User: A glutamate on one helix of my target, a Pasteurellaceae nucleotidyltransferase substrate binding protein, hydrogen-bonds to an antibody Fv's backbone.

Target: MEQQDIRWKQRFENYQHAVAYLKDDVEKYADTDLDIIKKGIIQSFEIAHELAWKVMQDYLKYQGLLDANGPRNVTRIAFQYELIFEGHHWMEMLNSRNMTVHTYDAQILLKEFEKIVHIYLPLFLALEKRMMELWQKSLD

Starting Fv: VH: EVQLVESGGGLVQPGGSLRLSCAASGLTFSDYRMRWVRQAPGKGLEWVSLISTEGKTFYADSVKGRFIISRHNSKNILYLQMNSLRAEDTAVYFCARIGSILGLDVWGQGTAVTVSA VL: DIQLTQSPSFLSASVGDRVTITCRASQGIYKSLAWYQQKPGRAPKLLIYAASILESGVPSRFSGSGSGTVFTLTISSLQPEDFATYYCQQSYSRPITFGQGTKLEIK

Modelled complex:
Amino acid sequence: MEQQDIRWKQRFENYQHAVAYLKDDVEKYADTDLDIIKKGIIQSFEIAHELAWKVMQDYLKYQGLLDANGPRNVTRIAFQYELIFEGHHWMEMLNSRNMTVHTYDAQILLKEFEKIVHIYLPLFLALEKRMMELWQKSLD
Amino acid sequence: EVQLVESGGGLVQPGGSLRLSCAASGLTFSDYRMRWVRQAPGKGLEWVSLISTEGKTFYADSVKGRFIISRHNSKNILYLQMNSLRAEDTAVYFCARIGSILGLDVWGQGTAVTVSA
Amino acid sequence: DIQLTQSPSFLSASVGDRVTITCRASQGIYKSLAWYQQKPGRAPKLLIYAASILESGVPSRFSGSGSGTVFTLTISSLQPEDFATYYCQQSYSRPITFGQGTKLEIK
Repeated sequence: MEQQDIRWKQRFENYQHAVAYLKDDVEKYADTDLDIIKKGIIQSFEIAHELAWKVMQDYLKYQGLLDANGPRNVTRIAFQYELIFEGHHWMEMLNSRNMTVHTYDAQILLKEFEKIVHIYLPLFLALEKRMMELWQKSLD
Repeated sequence: EVQLVESGGGLVQPGGSLRLSCAASGLTFSDYRMRWVRQAPGKGLEWVSLISTEGKTFYADSVKGRFIISRHNSKNILYLQMNSLRAEDTAVYFCARIGSILGLDVWGQGTAVTVSA
Repeated sequence: DIQLTQSPSFLSASVGDRVTITCRASQGIYKSLAWYQQKPGRAPKLLIYAASILESGVPSRFSGSGSGTVFTLTISSLQPEDFATYYCQQSYSRPITFGQGTKLEIK
């Protein structure tokens, strides 16, 4: 429906901004030893991930999949409908997010930071590309 | 337009020293991690050194202890001090910006260093 | 150290051909791989980063794929300006390393 089409596109624009912020900080600080900078990047990851699964939810509901609720279920359906690939790593983001919110440990902090740099940011960029393609098709 | 321009290359005898400069323009230089990469005649690309935005330095084993990377952020200049030069250091030296996640998205044209008796 | 091995080291092809260059890492590097094009006497040019993302201004005939230890660069329809040497580069672990290069020549 026209209102649902506008909703996922508005959320997607916010997603693009969050990913751009994360990308810029990773490019600038990937070699940092400073835990405060790593924590800031982890927080930017959490914001980008929240927007990622909500963009996917909005799009799937626009396509008629009204049972796309909650981040784990949305991620599973998004993989089934080829909005995303590498479903294992997308599911791993949910574990990473839960760990960093509730637990602080310098070794965990470093491991999660490295996953964001080498695994999760590329996946966010792949989703961004996929959603741009779907946006372009919606204009045809 | 972002540009990187290397200078300071030349002919030097083994055991000598040379200082390379890389002048950067069209960017907020202090926001970028910077690298030196070299290429011996007819050979592939070899990483030499990296300096972070925070001033941390990293070196290839082949140059560690002989080369010193540094940066002057207010002048937009990257440096490579090369000491105790050897014949195997003969190469074109490129400076490069680390961008596009961890890719080297901007390169200079290179400056040639020849080490021979 | 992570070694990158490109195959083939040398490739002869005609304009219009589809070509594929492979880069193998000695250990898993997930998607932390970039591809560069270098013409004689010139600096390398970034083509692809994060294994599959096309750098701005790079023609769409270039594509990259792979994750883990095996990566490919594909040129879907070779053009005269594509004859060059191609390098892969990993950025997962220091020291960062380059493949030995693949020279692509006109047949």

Model: That is target Glu27, numbering each chain sequentially. All binding outcomes here are computed from predicted structures, and neither is measured.

User: What happens to binding with heavy Thr53 to Glu, heavy Ser100 to Asn and light Tyr49 to Trp?

Model: Heavy Thr53 and Ser100 hydrogen-bond to target Lys28 and Glu27 respectively; light Tyr49 grazes target Lys23 and Leu125. Predicted binding falls sharply. No reliable pose emerges, so the cause is unclear.

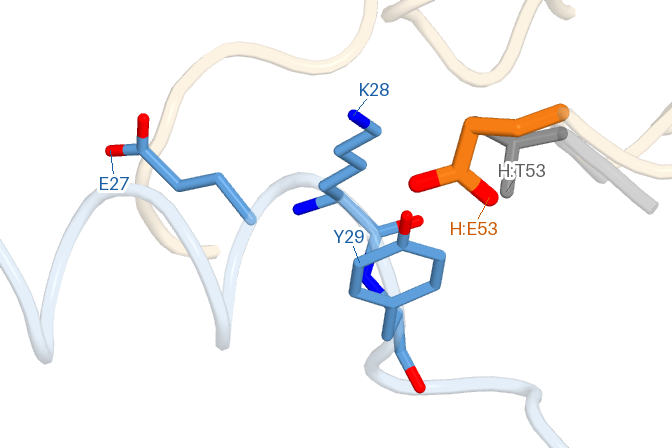
Heavy Thr53 to Glu overlaid on the earlier pose near target Lys28, with old side chain gray, new orange and target blue. Each close-up shows one of several predicted models, with close polar atoms joined by dashes; only those that persist from model to model count as bonds in the text.

User: Is heavy Ser100 to Gly a gain-of-binding replacement?

Model: The serine's backbone bonds to target Glu27. No, predicted binding is about level. Glycine keeps that bond, suggesting the side chain is dispensable. The start remains the current lead.

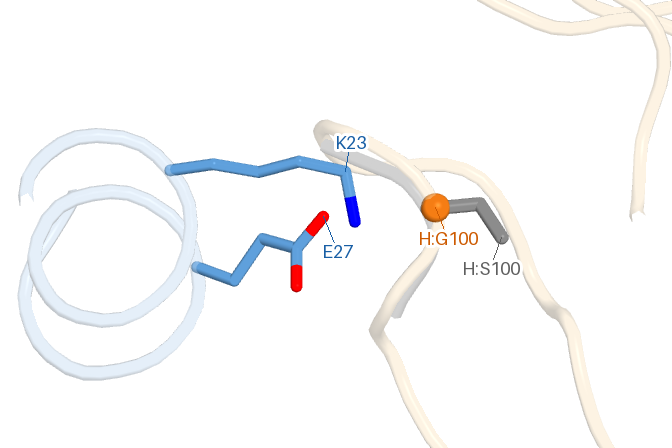
Heavy Ser100 to Gly, near target Lys23 and Glu27.

User: Does light Lys31 to Ser enhance binding?

Model: The lysine salt-bridges target Glu86 and rests against Pro122. Yes, modelled binding improves, making this the current lead. Serine only brushes target His118, so the contacts don't explain the gain.

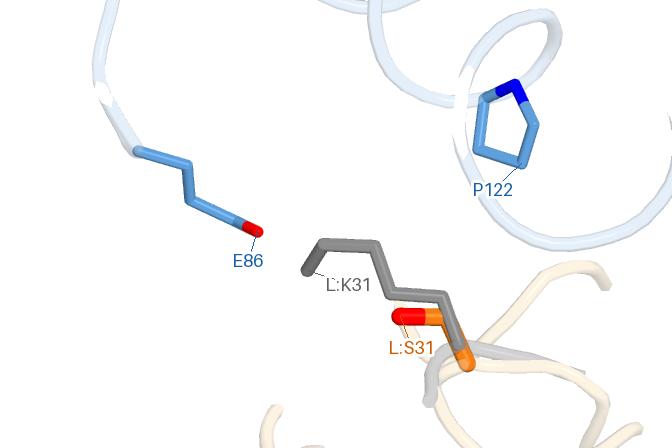
Light Lys31 to Ser, near target Glu86 and Pro122.

User: Does light Tyr92 to Phe reduce binding?

Model: The tyrosine lies against target His118. No, predicted binding holds, and the lead stays. Phenylalanine keeps the contact, so the hydroxyl seems unimportant.

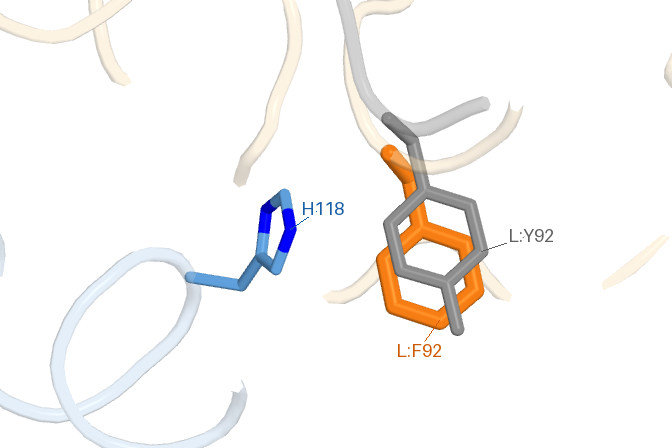
Light Tyr92 to Phe, beside target His118.

User: Would I regret ordering heavy Asp31 to Phe, Glu54 to Ile and Gly99 to Ala?

Model: In that order, they salt-bridge target Lys28, hydrogen-bond to Thr32 and graze Glu27. Probably; predicted binding gets far worse. The bridge and hydrogen bond vanish, suggesting this polar patch suits hydrophobic side chains poorly, though no replacement is isolated.

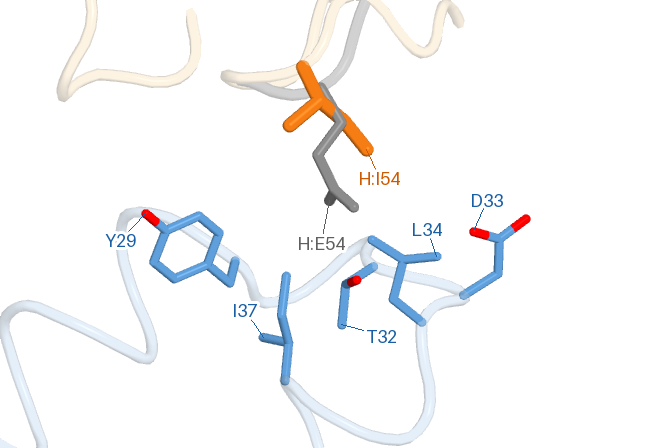
Heavy Glu54 to Ile, near target Thr32 and Asp33.

User: True or false: heavy Glu54 to Gln with light Tyr92 to Leu changes binding very little.

Model: The glutamate bonds to and presses against target Thr32; the tyrosine meets target His118. False; computed binding deteriorates. Glutamine keeps the bond without the packing, while leucine still reaches His118. Losing either the charge or the ring may matter.

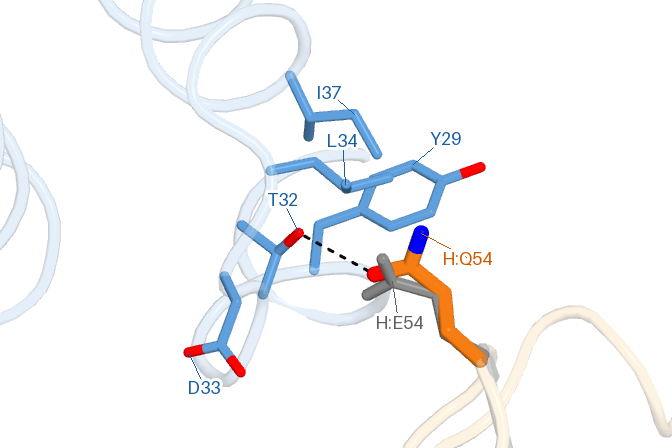
Heavy Glu54 to Gln, near target Thr32 and Asp33.

User: What happens with heavy Arg33 to Phe and Ile101 to His?

Model: Both hydrogen-bond to target Glu27; the arginine also salt-bridges target Asp31, and the isoleucine covers target Leu121 and Leu125. Expected binding drops steeply, with no dependable pose. Removing a charge pair and putting a polar ring against leucines could both hurt.

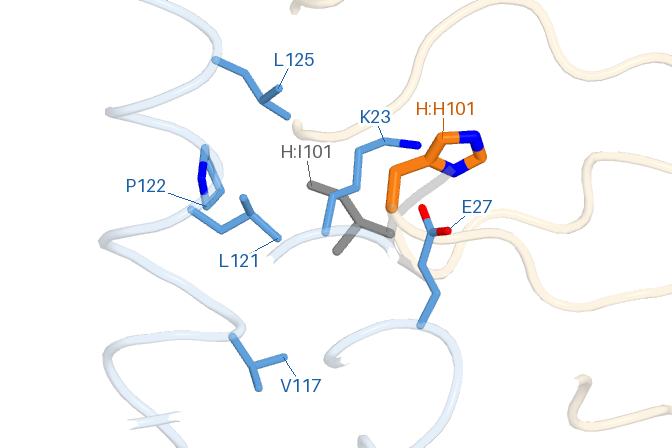
Heavy Ile101 to His overlaid on the earlier pose, near target Leu121 and Leu125.

User: Do heavy Lys56 to Arg and Ile98 to Val count as a gain?

Model: The lysine salt-bridges target Asp33; the isoleucine has no consistent target contact. Yes, predicted binding rises, and both join the current lead. Arginine keeps the bridge and adds a hydrogen bond to target Asp31's backbone. Its branched, donor-rich tip plausibly helps, though valine might contribute indirectly.

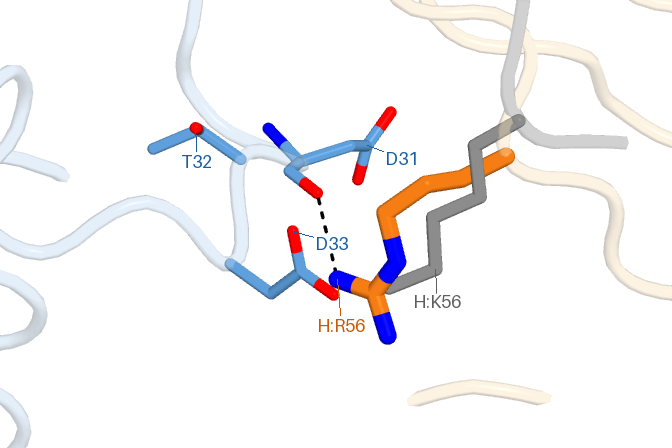
Heavy Lys56 to Arg, near target Asp31 and Asp33.

User: Do heavy Ser100 to Gly, heavy Ile101 to Val and light Ser31 to Tyr enhance binding?

Model: Both heavy residues bond to target Glu27 through their backbones, and the isoleucine contacts target Leu121, Pro122 and Leu125. Light Ser31 skims target Glu86 and His118. Yes, modelled binding improves, and all three carry forward.

The backbone bonds persist, and valine sits against target Lys23 and Leu121. Tyrosine hydrogen-bonds to target Glu86 and covers Ile119, Pro122 and Leu123. A hydroxyl-tipped ring seems suited to that mixed surface, but this round cannot apportion credit.

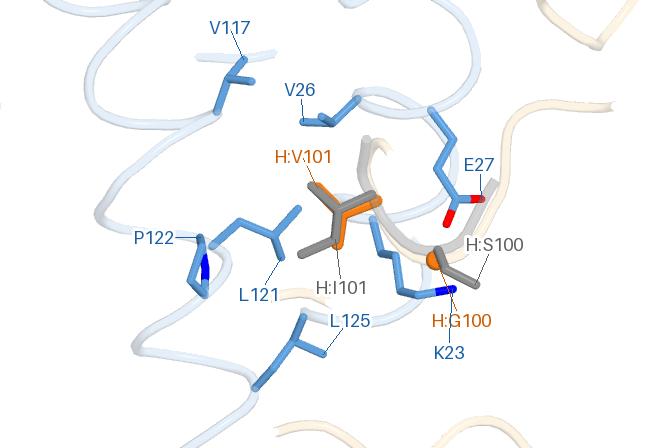
Heavy Ile101 to Val and Ser100 to Gly, near target Lys23, Glu27 and Leu121.

User: Do heavy Arg33 to Gln, heavy Arg56 to Val and light Tyr30 to Met reduce binding?

Model: The arginines pair with target Asp31 and Asp33; the tyrosine touches target His89 and Ile119. Yes, predicted binding declines. Glutamine bonds to the target's backbone, but both salt bridges and the His89 contact disappear, probably outweighing new packing nearby.

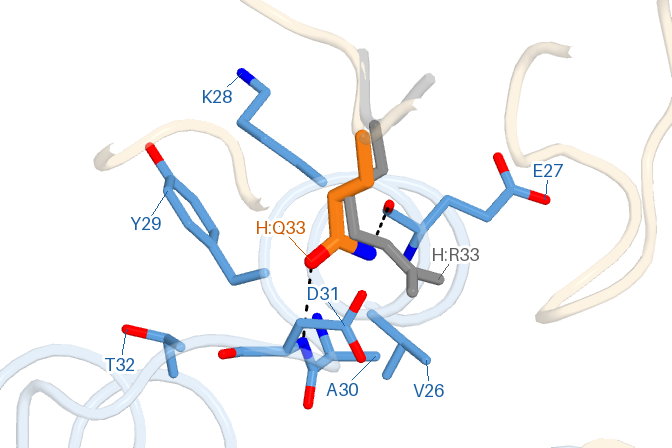
Heavy Arg33 to Gln, near target Glu27 and Asp31.

User: Would I regret heavy Val101 to Thr with light Ser91 to Lys?

Model: The valine nestles against target Lys23 and Leu121; the serine grazes target His118. Probably; computed binding is much worse. Threonine retains the backbone bond but loses that packing, perhaps through its polarity. Lysine adds bulk and charge while still hardly reaching His118.

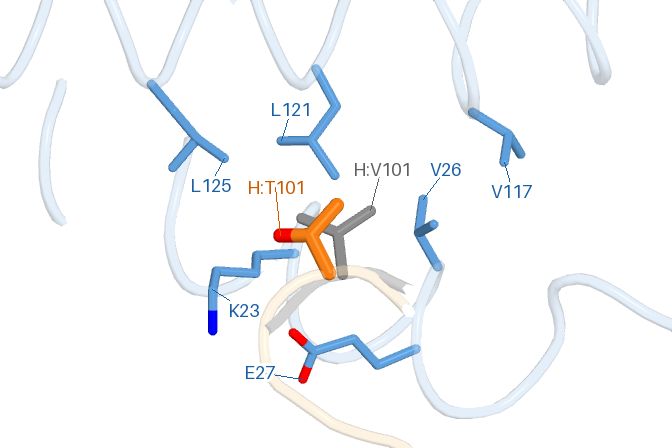
Heavy Val101 to Thr, near target Lys23 and Leu121.

User: True or false: heavy Glu54 to Trp, heavy Gly99 to Tyr and light Ile53 to Tyr change little.

Model: Respectively, they bond to target Thr32, brush Glu27 and contact Leu125. False; predicted binding worsens. Both heavy-chain rings add contacts and light Tyr53 keeps Leu125, but the Thr32 bond goes, and heavy Arg33, Arg56 and Val101 lose some packing. The bulk may unsettle the fit.

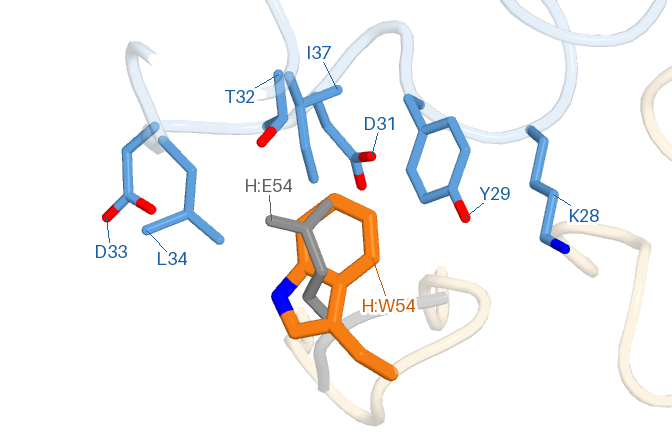
Heavy Glu54 to Trp, near target Tyr29, Asp31 and Thr32.

User: What happens with heavy Gly100 to Asp and Leu102 to Ile?

Model: The glycine's backbone bonds to target Glu27; the leucine leans on target Val117. Modelled binding plunges, and the pose is uncertain. Aspartate may repel Glu27, or isoleucine's branching may distort the loop.

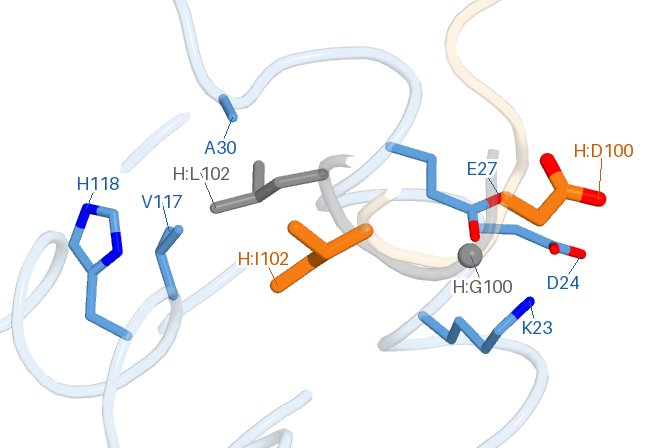
Heavy Leu102 to Ile and Gly100 to Asp overlaid on the earlier pose, near target Glu27 and Val117.

User: Is heavy Gly99 to Glu with light Ala50 to Glu a gain?

Model: The glycine skims target Glu27; the alanine meets target Pro122. No, predicted binding falls far below the current lead's. Light Glu50 still touches Pro122, but heavy Glu99 brings negative charge beside Glu27, which loses its bond to heavy Val101. Repulsion is a plausible contributor.

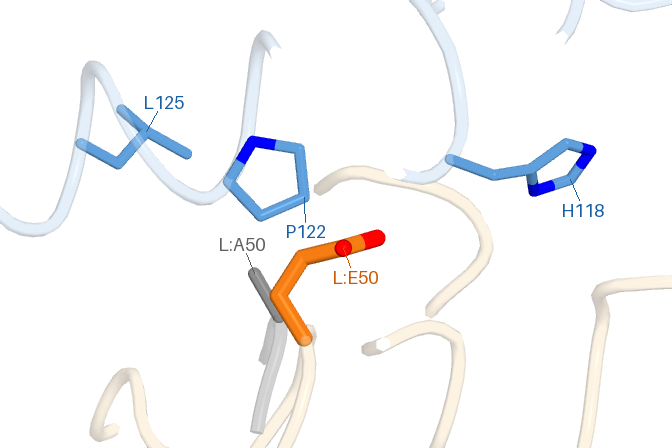
Light Ala50 to Glu, near target Pro122.

User: Which design comes out best?

Model: The one with heavy Arg56, Val98, Gly100 and Val101 plus light Tyr31. It has a confidently modelled interface and is predicted to bind far better than the start.

Sequence: VH: EVQLVESGGGLVQPGGSLRLSCAASGLTFSDYRMRWVRQAPGKGLEWVSLISTEGRTFYADSVKGRFIISRHNSKNILYLQMNSLRAEDTAVYFCARVGGVLGLDVWGQGTAVTVSA VL: DIQLTQSPSFLSASVGDRVTITCRASQGIYYSLAWYQQKPGRAPKLLIYAASILESGVPSRFSGSGSGTVFTLTISSLQPEDFATYYCQQSYSRPITFGQGTKLEIK

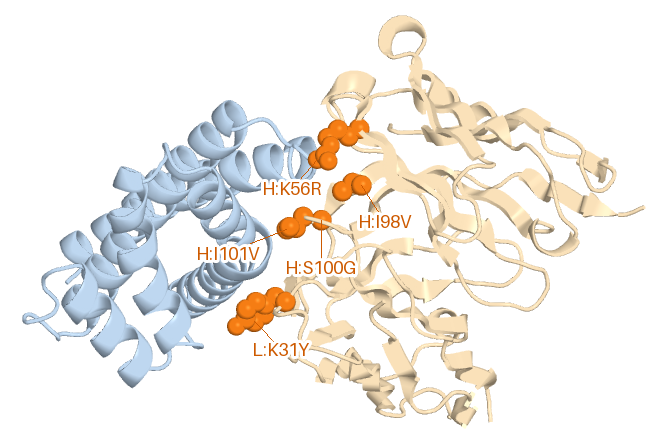
The final complex, target pale blue and binder pale orange, with changed side chains as orange spheres.

User: What does this target want from a binder?

Model: The predictions favor arginines at heavy 33 and 56 facing target Asp31 and Asp33, with heavy Asp31 pairing with target Lys28 and heavy Glu54 bonding to target Thr32. They favor backbone bonds to target Glu27 from a small residue at heavy 100 and an aliphatic one at heavy 101. Aromatic rings at light 30, 31 and 92 suit the target helix from His118 to Leu123.

They disfavor acids at heavy 99 and 100, polar residues at heavy 101 and hydrophobic ones at heavy 54, although each warning rests on combined replacements.